The surface covered by the binder has a hydrophobic center of leucine, methionine and valine side chains, bordered by charged residues on helices and loops. It belongs to an uncharacterized surface protein containing fasciclin (FAS1) repeats, from Hyphomicrobiales. The binder is a 71-residue minibinder with two helices. Every structure and every effect on binding described here comes from computation, not from experiment.

Target sequence: MRNHLKILAAAAVVGLGLQSAPALAAEANLWGAIETRPELSSLAEAIETAGLKETLQGDEPLTLLAPDNVAFEQLPSELEEMLKKPDSKETLAALLRHHIVEAALPTKSFDGETEVETLDGSKLTVTSIGDQLMVGEARIRKADIAASNGLIDVIDKVLVPEGLIVPASGAE

Starting binder: HEDRDERERRREEALERYERRRRRRRKLQLLRLAMLLFQNMMQKDPDEDEETIKKFERILQMMLEELAAEQ

In silico complex, binder last:
């Protein structure tokens, strides 16, 4: 957490004439970084509902593929409503684990197509061609947001695990 | 030799097919998620209220109709 009000309060308590520089607070973990970003408020709510908060507060280096609020709005509203029900906690947790990579992977480490393994045990393809960055069918909007235990990449779609594929013959 | 207009037309047609396939894959992904949520709801609460079941059935029907319309 950095703001000038915290610096001033700390100076008042200890009587120091500190600079206007940010407070000496440690960089937030992945959970802290999410909950302070208004564009990720839907994701933050989903993480709390799914019980994955402690996973994002751990010591393991992770990369969080974070759908923003616009990405959640692209879901049919009834589907998003069902995901928020307590009875859907395990399904939501499985869905959200597909958004967590068990390594802190800077996007500059990708060239071409690379597979990464997610916390749910399945794989995602990261595609880096020119200045285009894709994860599965999602475009990365903002990459490599730093946290104390990893990175956040903001994406434009909620990722759905391939292991839940309905056969190609479709509904008809 | 194709002229420039014919090459651009072929490129636009290829992009349209690619985007159509991409939209179809996304709709299938969402349908799978909706079906999983429905199965989970029925397993945990077989007495789920009729209005909630009807809402979910409506969204499944809407998704299936959108897939059929893209054929």
């Amino acid at each position: 957490m950095r703001n000038h009000l915290k610096i001033l309060a700390a100076a008042a308590v200890v009587g120091l004439g500190l600079q206007s520089a940010p407070a000496l607070a440690a960089e937030a973990n992945l959970w802290g970084a999410i909950e302070t970003r208004p564009e990720l408020s839907s994701l933050a709510e989903a993480i709390e509902t799914a019980g994955l908060k402690e996973t994002l507060q751990g010591d393991e280096p992770l990369t969080l593929l974070a759908p923003d609020n616009v990405a959640f709005e692209q879901l049919p509203s009834e589907l998003e409503e069902m995901l928020k029900k307590p009875d859907s906690k395990e399904t939501l947790a499985a869905l959200l684990r597909h958004h967590i990579v068990e390594a802190a992977l800077p996007t500059k480490s990708f060239d071409g197509e690379t597979e990464v393994e997610t916390l749910d045990g399945s794989k995602l393809t990261v595609t880096s061609i020119g200045d285009q960055l894709m994860v599965g069918e999602a475009r990365i909007r903002k990459a490599d947001i730093a946290a104390s235990n990893g990175l956040i990449d903001v994406i434009d779609k909620v990722l759905v695990p391939e292991g839940l594929i309905v056969p190609a013959s479709g509904a008809e | 030799h194709e002229d420039r207009d014919e090459r651009e037309r072929r490129r636009e047609e290829a992009l349209e097919r690619y985007e159509r396939r991409r939209r179809r894959r996304r709709k299938l992904q969402l349908l799978r998620l909706a079906m999983l949520l429905f199965q989970n709801m029925m397993q945990k609460d077989p007495d789920e209220d009729e209005e909630t079941i009807k809402k979910f059935e409506r969204i499944l029907q809407m998704m299936l109709e959108e897939l059929a319309a893209e054929q």

At the start, the binder's first helix lays L33, L36, L37 and M41 across target L79, M82, L83, T91, V160 and L164, while binder R22 and R25 pair with target E137. From the second helix, F56 rests on target M82 and I59 on target E78. Each round makes its swaps in the reference, the best design so far, which is initially the starting binder.

Round 1 tests R22K/Q29Y/E48Q, and predicted affinity falls sharply relative to the reference. Before the swaps, binder R22 holds target E137 by both a salt bridge and a backbone hydrogen bond, binder Q29 hydrogen-bonds to target E162, and binder E48 pairs with target K85. The variant cannot be placed reliably, so its contacts are unknown, but disturbing these polar anchors together may explain the loss.

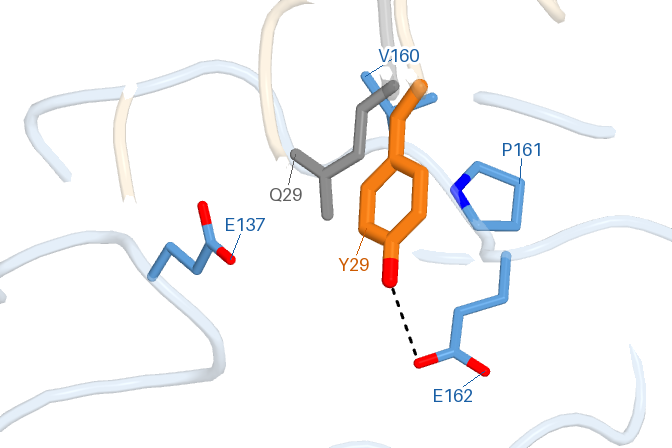
Q29Y near target E137, V160 and E162, with the old side chain in gray, the new one in orange and target residues in blue. The close-ups each come from a single predicted structure, whose polar contacts are dashed; a bond that most other predictions lack is treated as absent in the text.

In round 2, the binder carrying A34Q/M41F/L64V shows a loss of predicted affinity. In the reference, binder A34 grazes target L79, M41 lies against target M82, and L64 makes no lasting contact. Larger or stiffer side chains at 34 and 41 might crowd the interface, though there is no dependable model of the variant to confirm it.

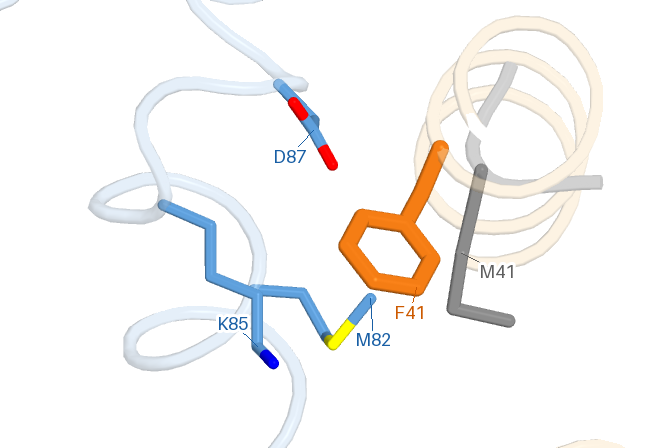
M41F, overlaid on the earlier design's pose, beside target M82, K85 and D87.

Round 3 brings R26E/R32F/L64F: modelled binding goes down. Binder R26 leans on target K157 and donates a hydrogen bond to the backbone of target V158, while binder R32 only brushes target E162. Glutamate could complement the lysine but cannot donate that bond. With the variant's placement uncertain, the cause remains open.

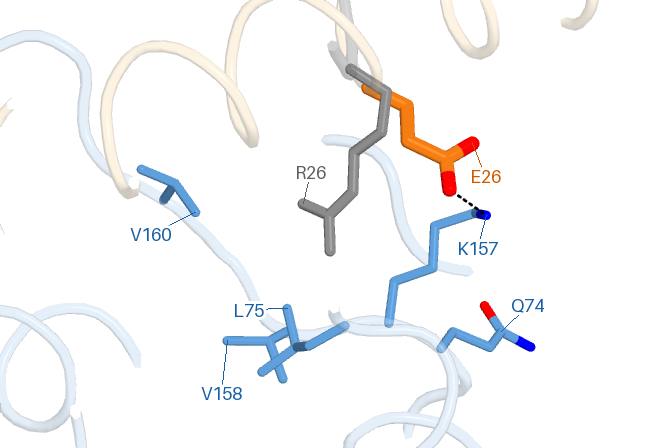
R26E with target Q74, K157, V158 and V160.

Round 4 looks at R32V/T52S/F56H, and the prediction is reduced binding. Of these binder residues, only F56 makes substantial contact, against target M82. Histidine is smaller and more polar, so it probably covers a methionine less well, although the new complex is too uncertain to inspect.

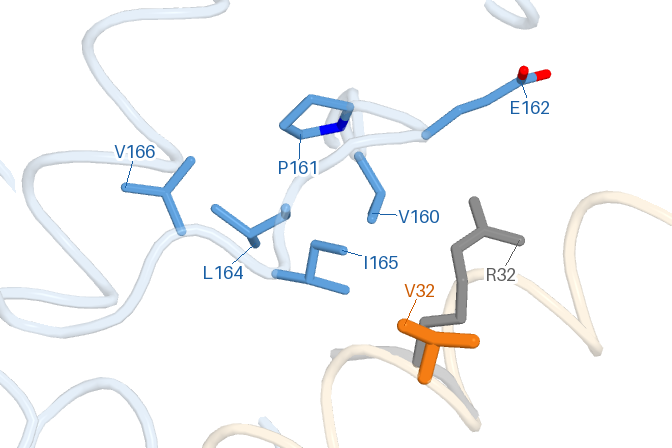
R32V near target P161, E162, L164 and I165.

When the binder acquires R25Q/L36F/E48R in round 5, the complex is expected to be less stable. The swaps remove the charge that binder R25 offers target E137, reverse the charge facing target K85, and enlarge the side chain against target T91 and L164. No trustworthy pose emerges, but the forfeited salt bridges are a plausible cost.

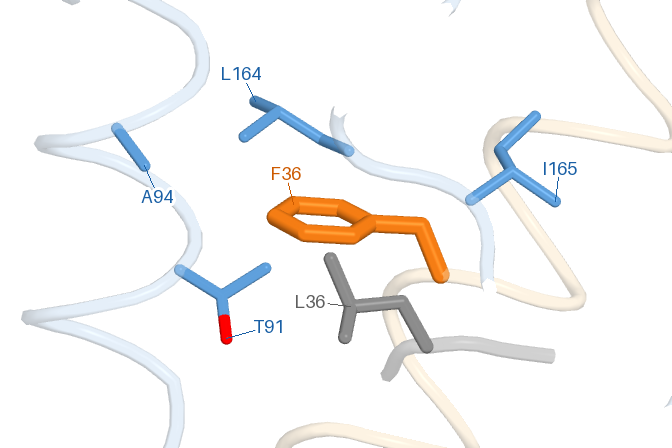
L36F among target T91, A94, L164 and I165.

Round 6 modifies the binder through R24N/L33Q/L36I, and its computed affinity drops steeply. Binder R24 has no regular partner, whereas L33 nestles among target L79, L83 and V160, with binder L36 alongside. The variant has no clear docking position. A polar amide in the hydrophobic center is the likeliest problem, though the change at 36 may contribute.

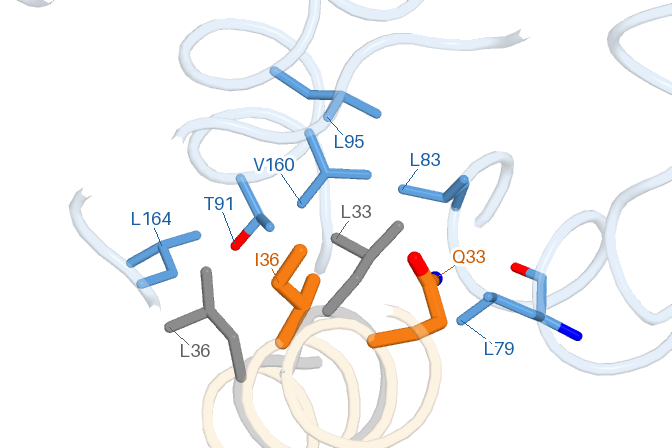
L33Q and L36I, overlaid on the earlier design's pose, with target L79, L83, T91, V160 and L164.

For the L33I/L64A/A68K variant of round 7, predicted affinity falls. Only binder L33 touches the target steadily among the three, which suggests that shape matters there as well as hydrophobicity: isoleucine branches closer to the backbone. The pose is again unresolved, and the other swaps could act through the binder's own fold.

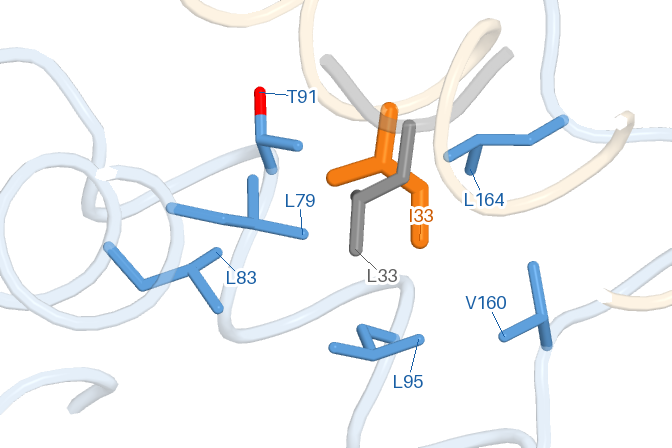
L33I facing target L79, L83, L95 and V160.

In round 8, the binder carrying L30Y/D45S/F56Y shows a gain in predicted affinity over the reference, still the starting design. Binder L30 hardly reaches target L75, P76 and L79, but the tyrosine ring settles against them. Binder Y56 keeps the contact with target M82 and extends to K85, and binder S45 removes a negative charge beside target D87. Fuller packing and less repulsion may both help. All three swaps carry forward.

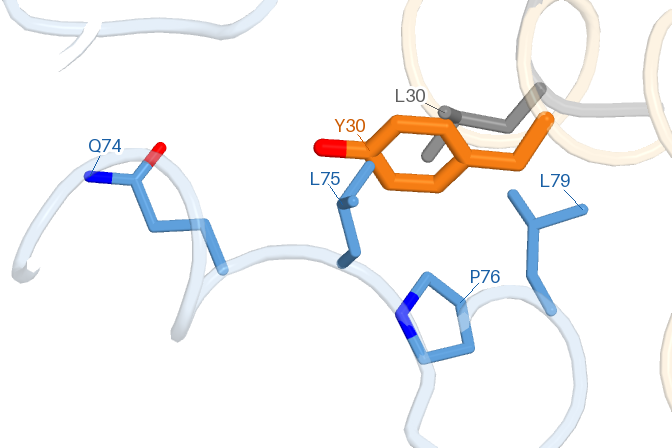
L30Y beside target Q74, L75, P76 and L79.

Round 9 brings A14Q/R26T/M62R: modelled binding goes up. Binder T26 still touches target K157 without putting a positive charge next to it. Binder R62 forms a salt bridge with target E78, where methionine only made packing contact, and binder Q14 has no steady partner. Elsewhere, binder E19 and R22 gain salt bridges to target R139 and D156, respectively, while some packing on target T91 and M82 is lost. Better charge matching is a reasonable explanation, and this variant becomes the reference.

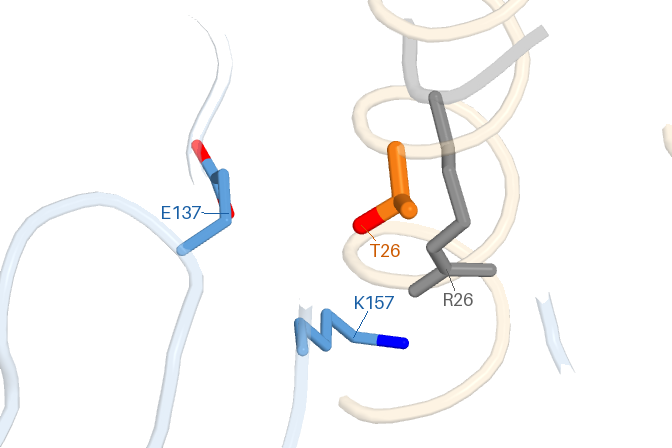
R26T with target E137 and K157.

Round 10 looks at Y30F/Y56L/R62Q, and the prediction is weaker binding. Binder F30 retains most of the ring's packing but cannot make the tyrosine's hydrogen bond to the backbone of target V158. Binder L56 stays on target M82 but loses a hydrogen bond to K85, and binder Q62 lets go of target E78. Each swap removes a polar link, so their shares cannot be separated.

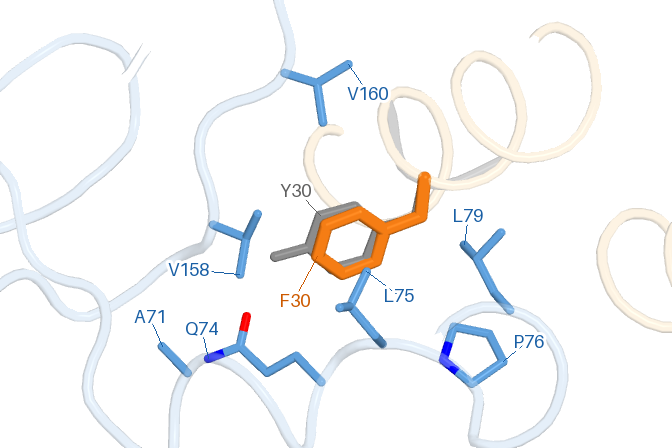
Y30F among target Q74, L75, L79, V158 and V160.

With R32A/L33G/L37N in round 11, the complex is expected to be far less stable. In the reference, binder L33 and L37 together cover target L79, M82, L83, T91 and L95, and binder R32 hydrogen-bonds to the backbone of target P161. The variant finds no convincing placement. Stripping the central leucines probably leaves the hydrophobic patch unfilled, and glycine and asparagine also tend to weaken helices.

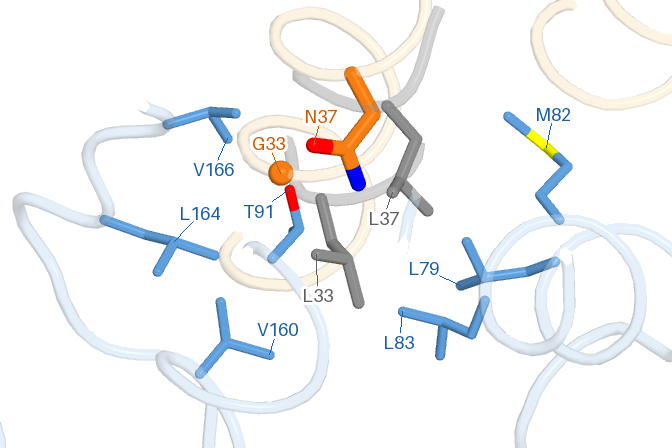
L37N and L33G, overlaid on the earlier design's pose, against target L79, M82, L83 and T91.

Round 12 modifies the binder through R10K/T26S/Q29G, and its computed affinity holds about steady. Binder position 10 stays out of contact, S26 still meets target K157, and G29 gives up most of the contact with target V160. Binder Y18 and L36 gain packing, while Y56 loses its hydrogen bond. Positions 26 and 29 appear to tolerate small side chains, but the reference is unchanged.

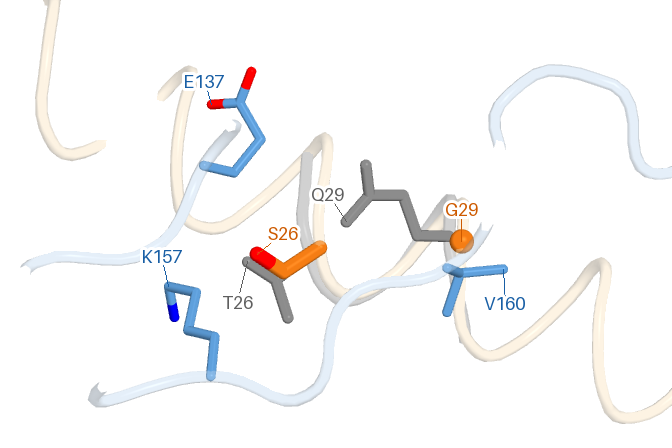
T26S and Q29G near target E137, K157 and V160.

For the R22W/Y30N/Y56L variant of round 13, predicted affinity falls sharply. Binder W22 rests on target Q74 and K157 but lacks the arginine's links to target D156 and the E137 backbone. Binder N30 hydrogen-bonds to the backbone of target Q74, yet no longer reaches target L79, V158 or V160, and binder L56 loses the bond to target K85. The whole binder shifts, and its E19 parts from target R139, suggesting that the replaced residues together hold it in register.

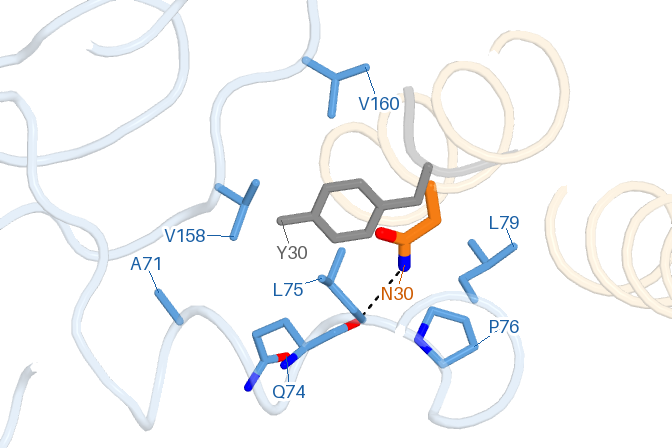
Y30N with target Q74, L75, P76, L79 and V158.

In round 14, the binder carrying Y18W/L36T/I59A shows a large gain in predicted affinity. Binder Y18 only skims target M134 and R139, whereas the broader tryptophan ring lies across target I129, M134, E137 and R139. Binder R11, Q14 and L15 also come into contact around target I129 and G130. Binder T36 eases away from target L164, A59 still touches target E78, and binder R22, Y30 and Y56 shed some contact. The longer footprint around W18 probably drives the gain, although that swap is not tested alone. All three enter the reference.

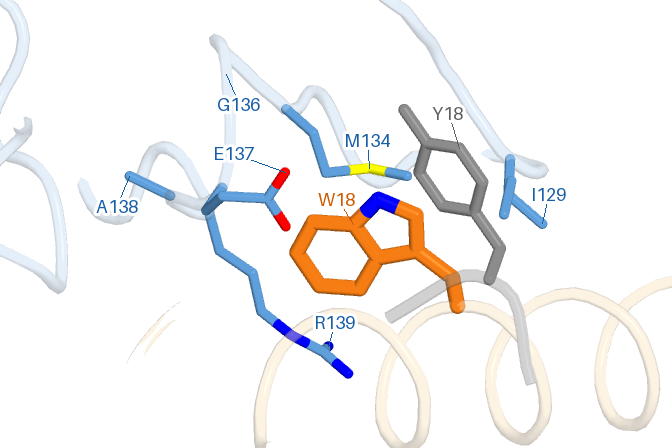
Y18W, with the old binder overlaid on the new pose, beside target I129, M134, E137 and R139.

Round 15 brings R22F/N40Y/R62Q: modelled binding goes down. Binder F22 touches target E137 but can neither bond to its backbone nor pair with target D156. Binder Q62 loses the salt bridge to target E78, and position 40 remains marginal. Arginine at 22 seems to earn its place through polar bonds despite the nearby positive charges of target R139 and K157, though R62Q may share in the loss.

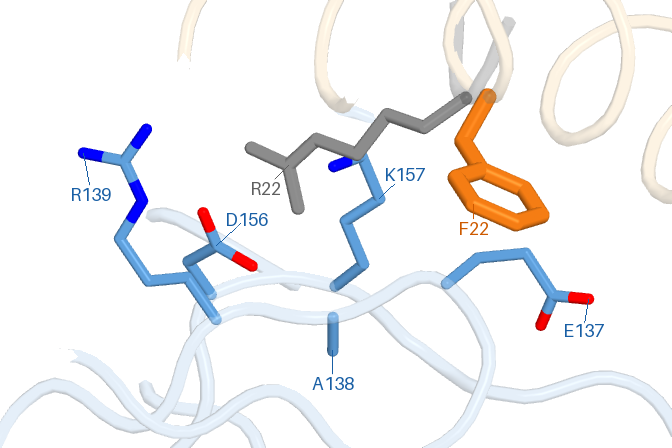
R22F among target E137, R139, D156 and K157.

Round 16 looks at D3G/Q29L/A69R, and the prediction is essentially unchanged binding. Binder positions 3 and 69 have no lasting contact before or after, and L29 sits on target V160 much as glutamine does. Target E162 trades binder R32 for R25 as its partner. Extra hydrophobicity at 29 brings no evident benefit, and the swaps are not kept.

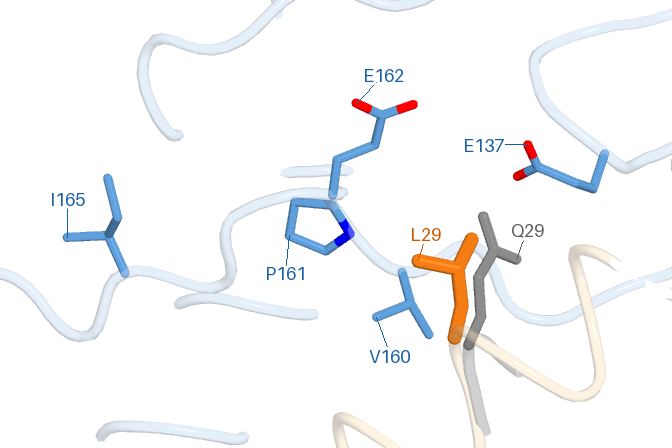
Q29L near target V160, P161, E162 and I165.

When the binder acquires W18M/E48F/R62Y in round 17, the complex is expected to be less stable. Binder M18 merely grazes target Q132, and binder R11, Q14 and L15 lose their hold on target I129 and G130. This fits the idea that a broad ring secures that end of the helix. The aromatics at 48 and 62 also give up salt bridges to target K85 and E78 without finding new partners.

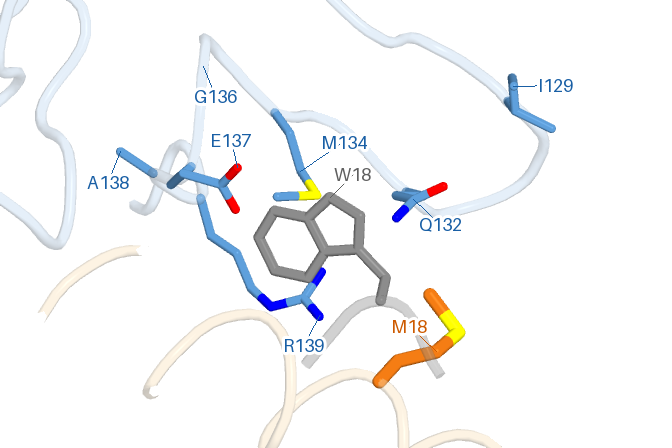
W18M with target I129, Q132, M134 and R139.

Round 18 modifies the binder through A34L/L37K/E48I, and its computed affinity falls. Binder L34 gains packing on target L79 and M82, and binder K37 hydrogen-bonds to target S88 and T91 but leaves L83. The salt bridge to target K85 disappears, as does the packing of binder R11, Q14 and L15. The new contacts apparently do not repay these losses and the likely cost of bringing a charge into the hydrophobic center.

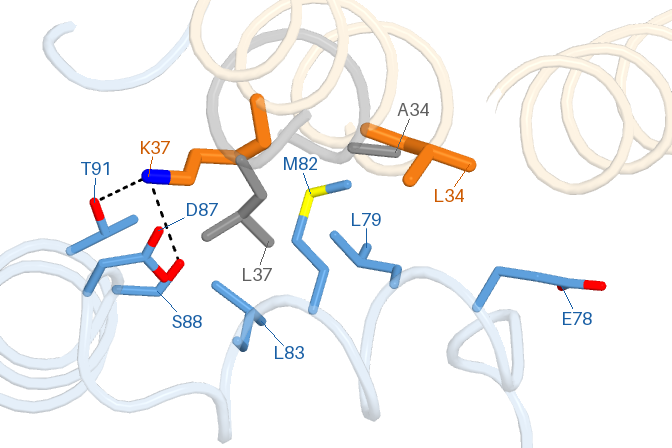
L37K and A34L against target L79, M82, L83, S88 and T91.

The best design overall is the round 14 variant, which carries L30Y/D45S/F56Y, A14Q/R26T/M62R and Y18W/L36T/I59A. It is predicted to bind far better than the starting binder, and its interface is modelled with confidence.

Final binder: HEDRDERERRREEQLERWERRRRRRTKLQYLRLAMTLFQNMMQKSPDEDEETIKKYERALQRMLEELAAEQ

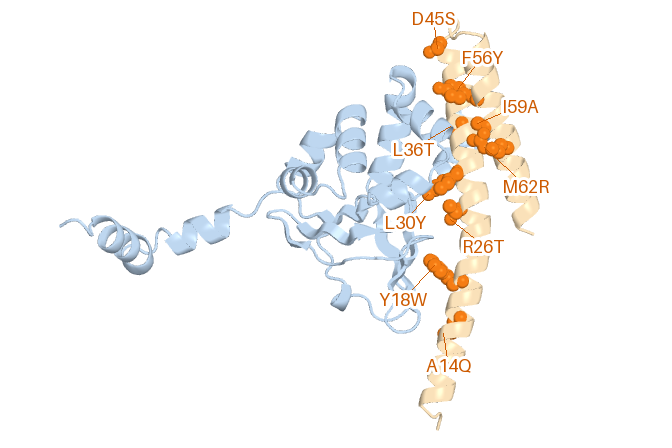
The whole final complex, with the target in pale blue, the binder in pale orange and side chains that differ from the start as orange spheres.

Against this target, the predictions favor a long helix with a hydrophobic middle and aromatic anchors, although the grouped swaps make each single preference an inference. Leucines at binder positions 33 and 37 cover the patch around target L79, M82 and L83. Tyrosine at 30 lies on target L75 and P76 while bonding to the V158 backbone, tryptophan at 18 extends the interface to target I129 and M134, and tyrosine at 56 covers target M82 and K85.

Around that center, the predictions favor matched charges: binder R22 with target D156 and the E137 backbone, binder R25 with target E137, binder E19 with target R139, binder E48 with target K85, and binder R62 with target E78. Small neutral residues suit binder positions 26 and 45, beside target K157 and D87, and positions 29, 36 and 59 seem to need little bulk. The changes to avoid, on these predictions, are polar, charged or tiny residues in place of the central leucines, smaller side chains at the aromatic anchors, and swaps that give up the polar links at 22, 48 and 62.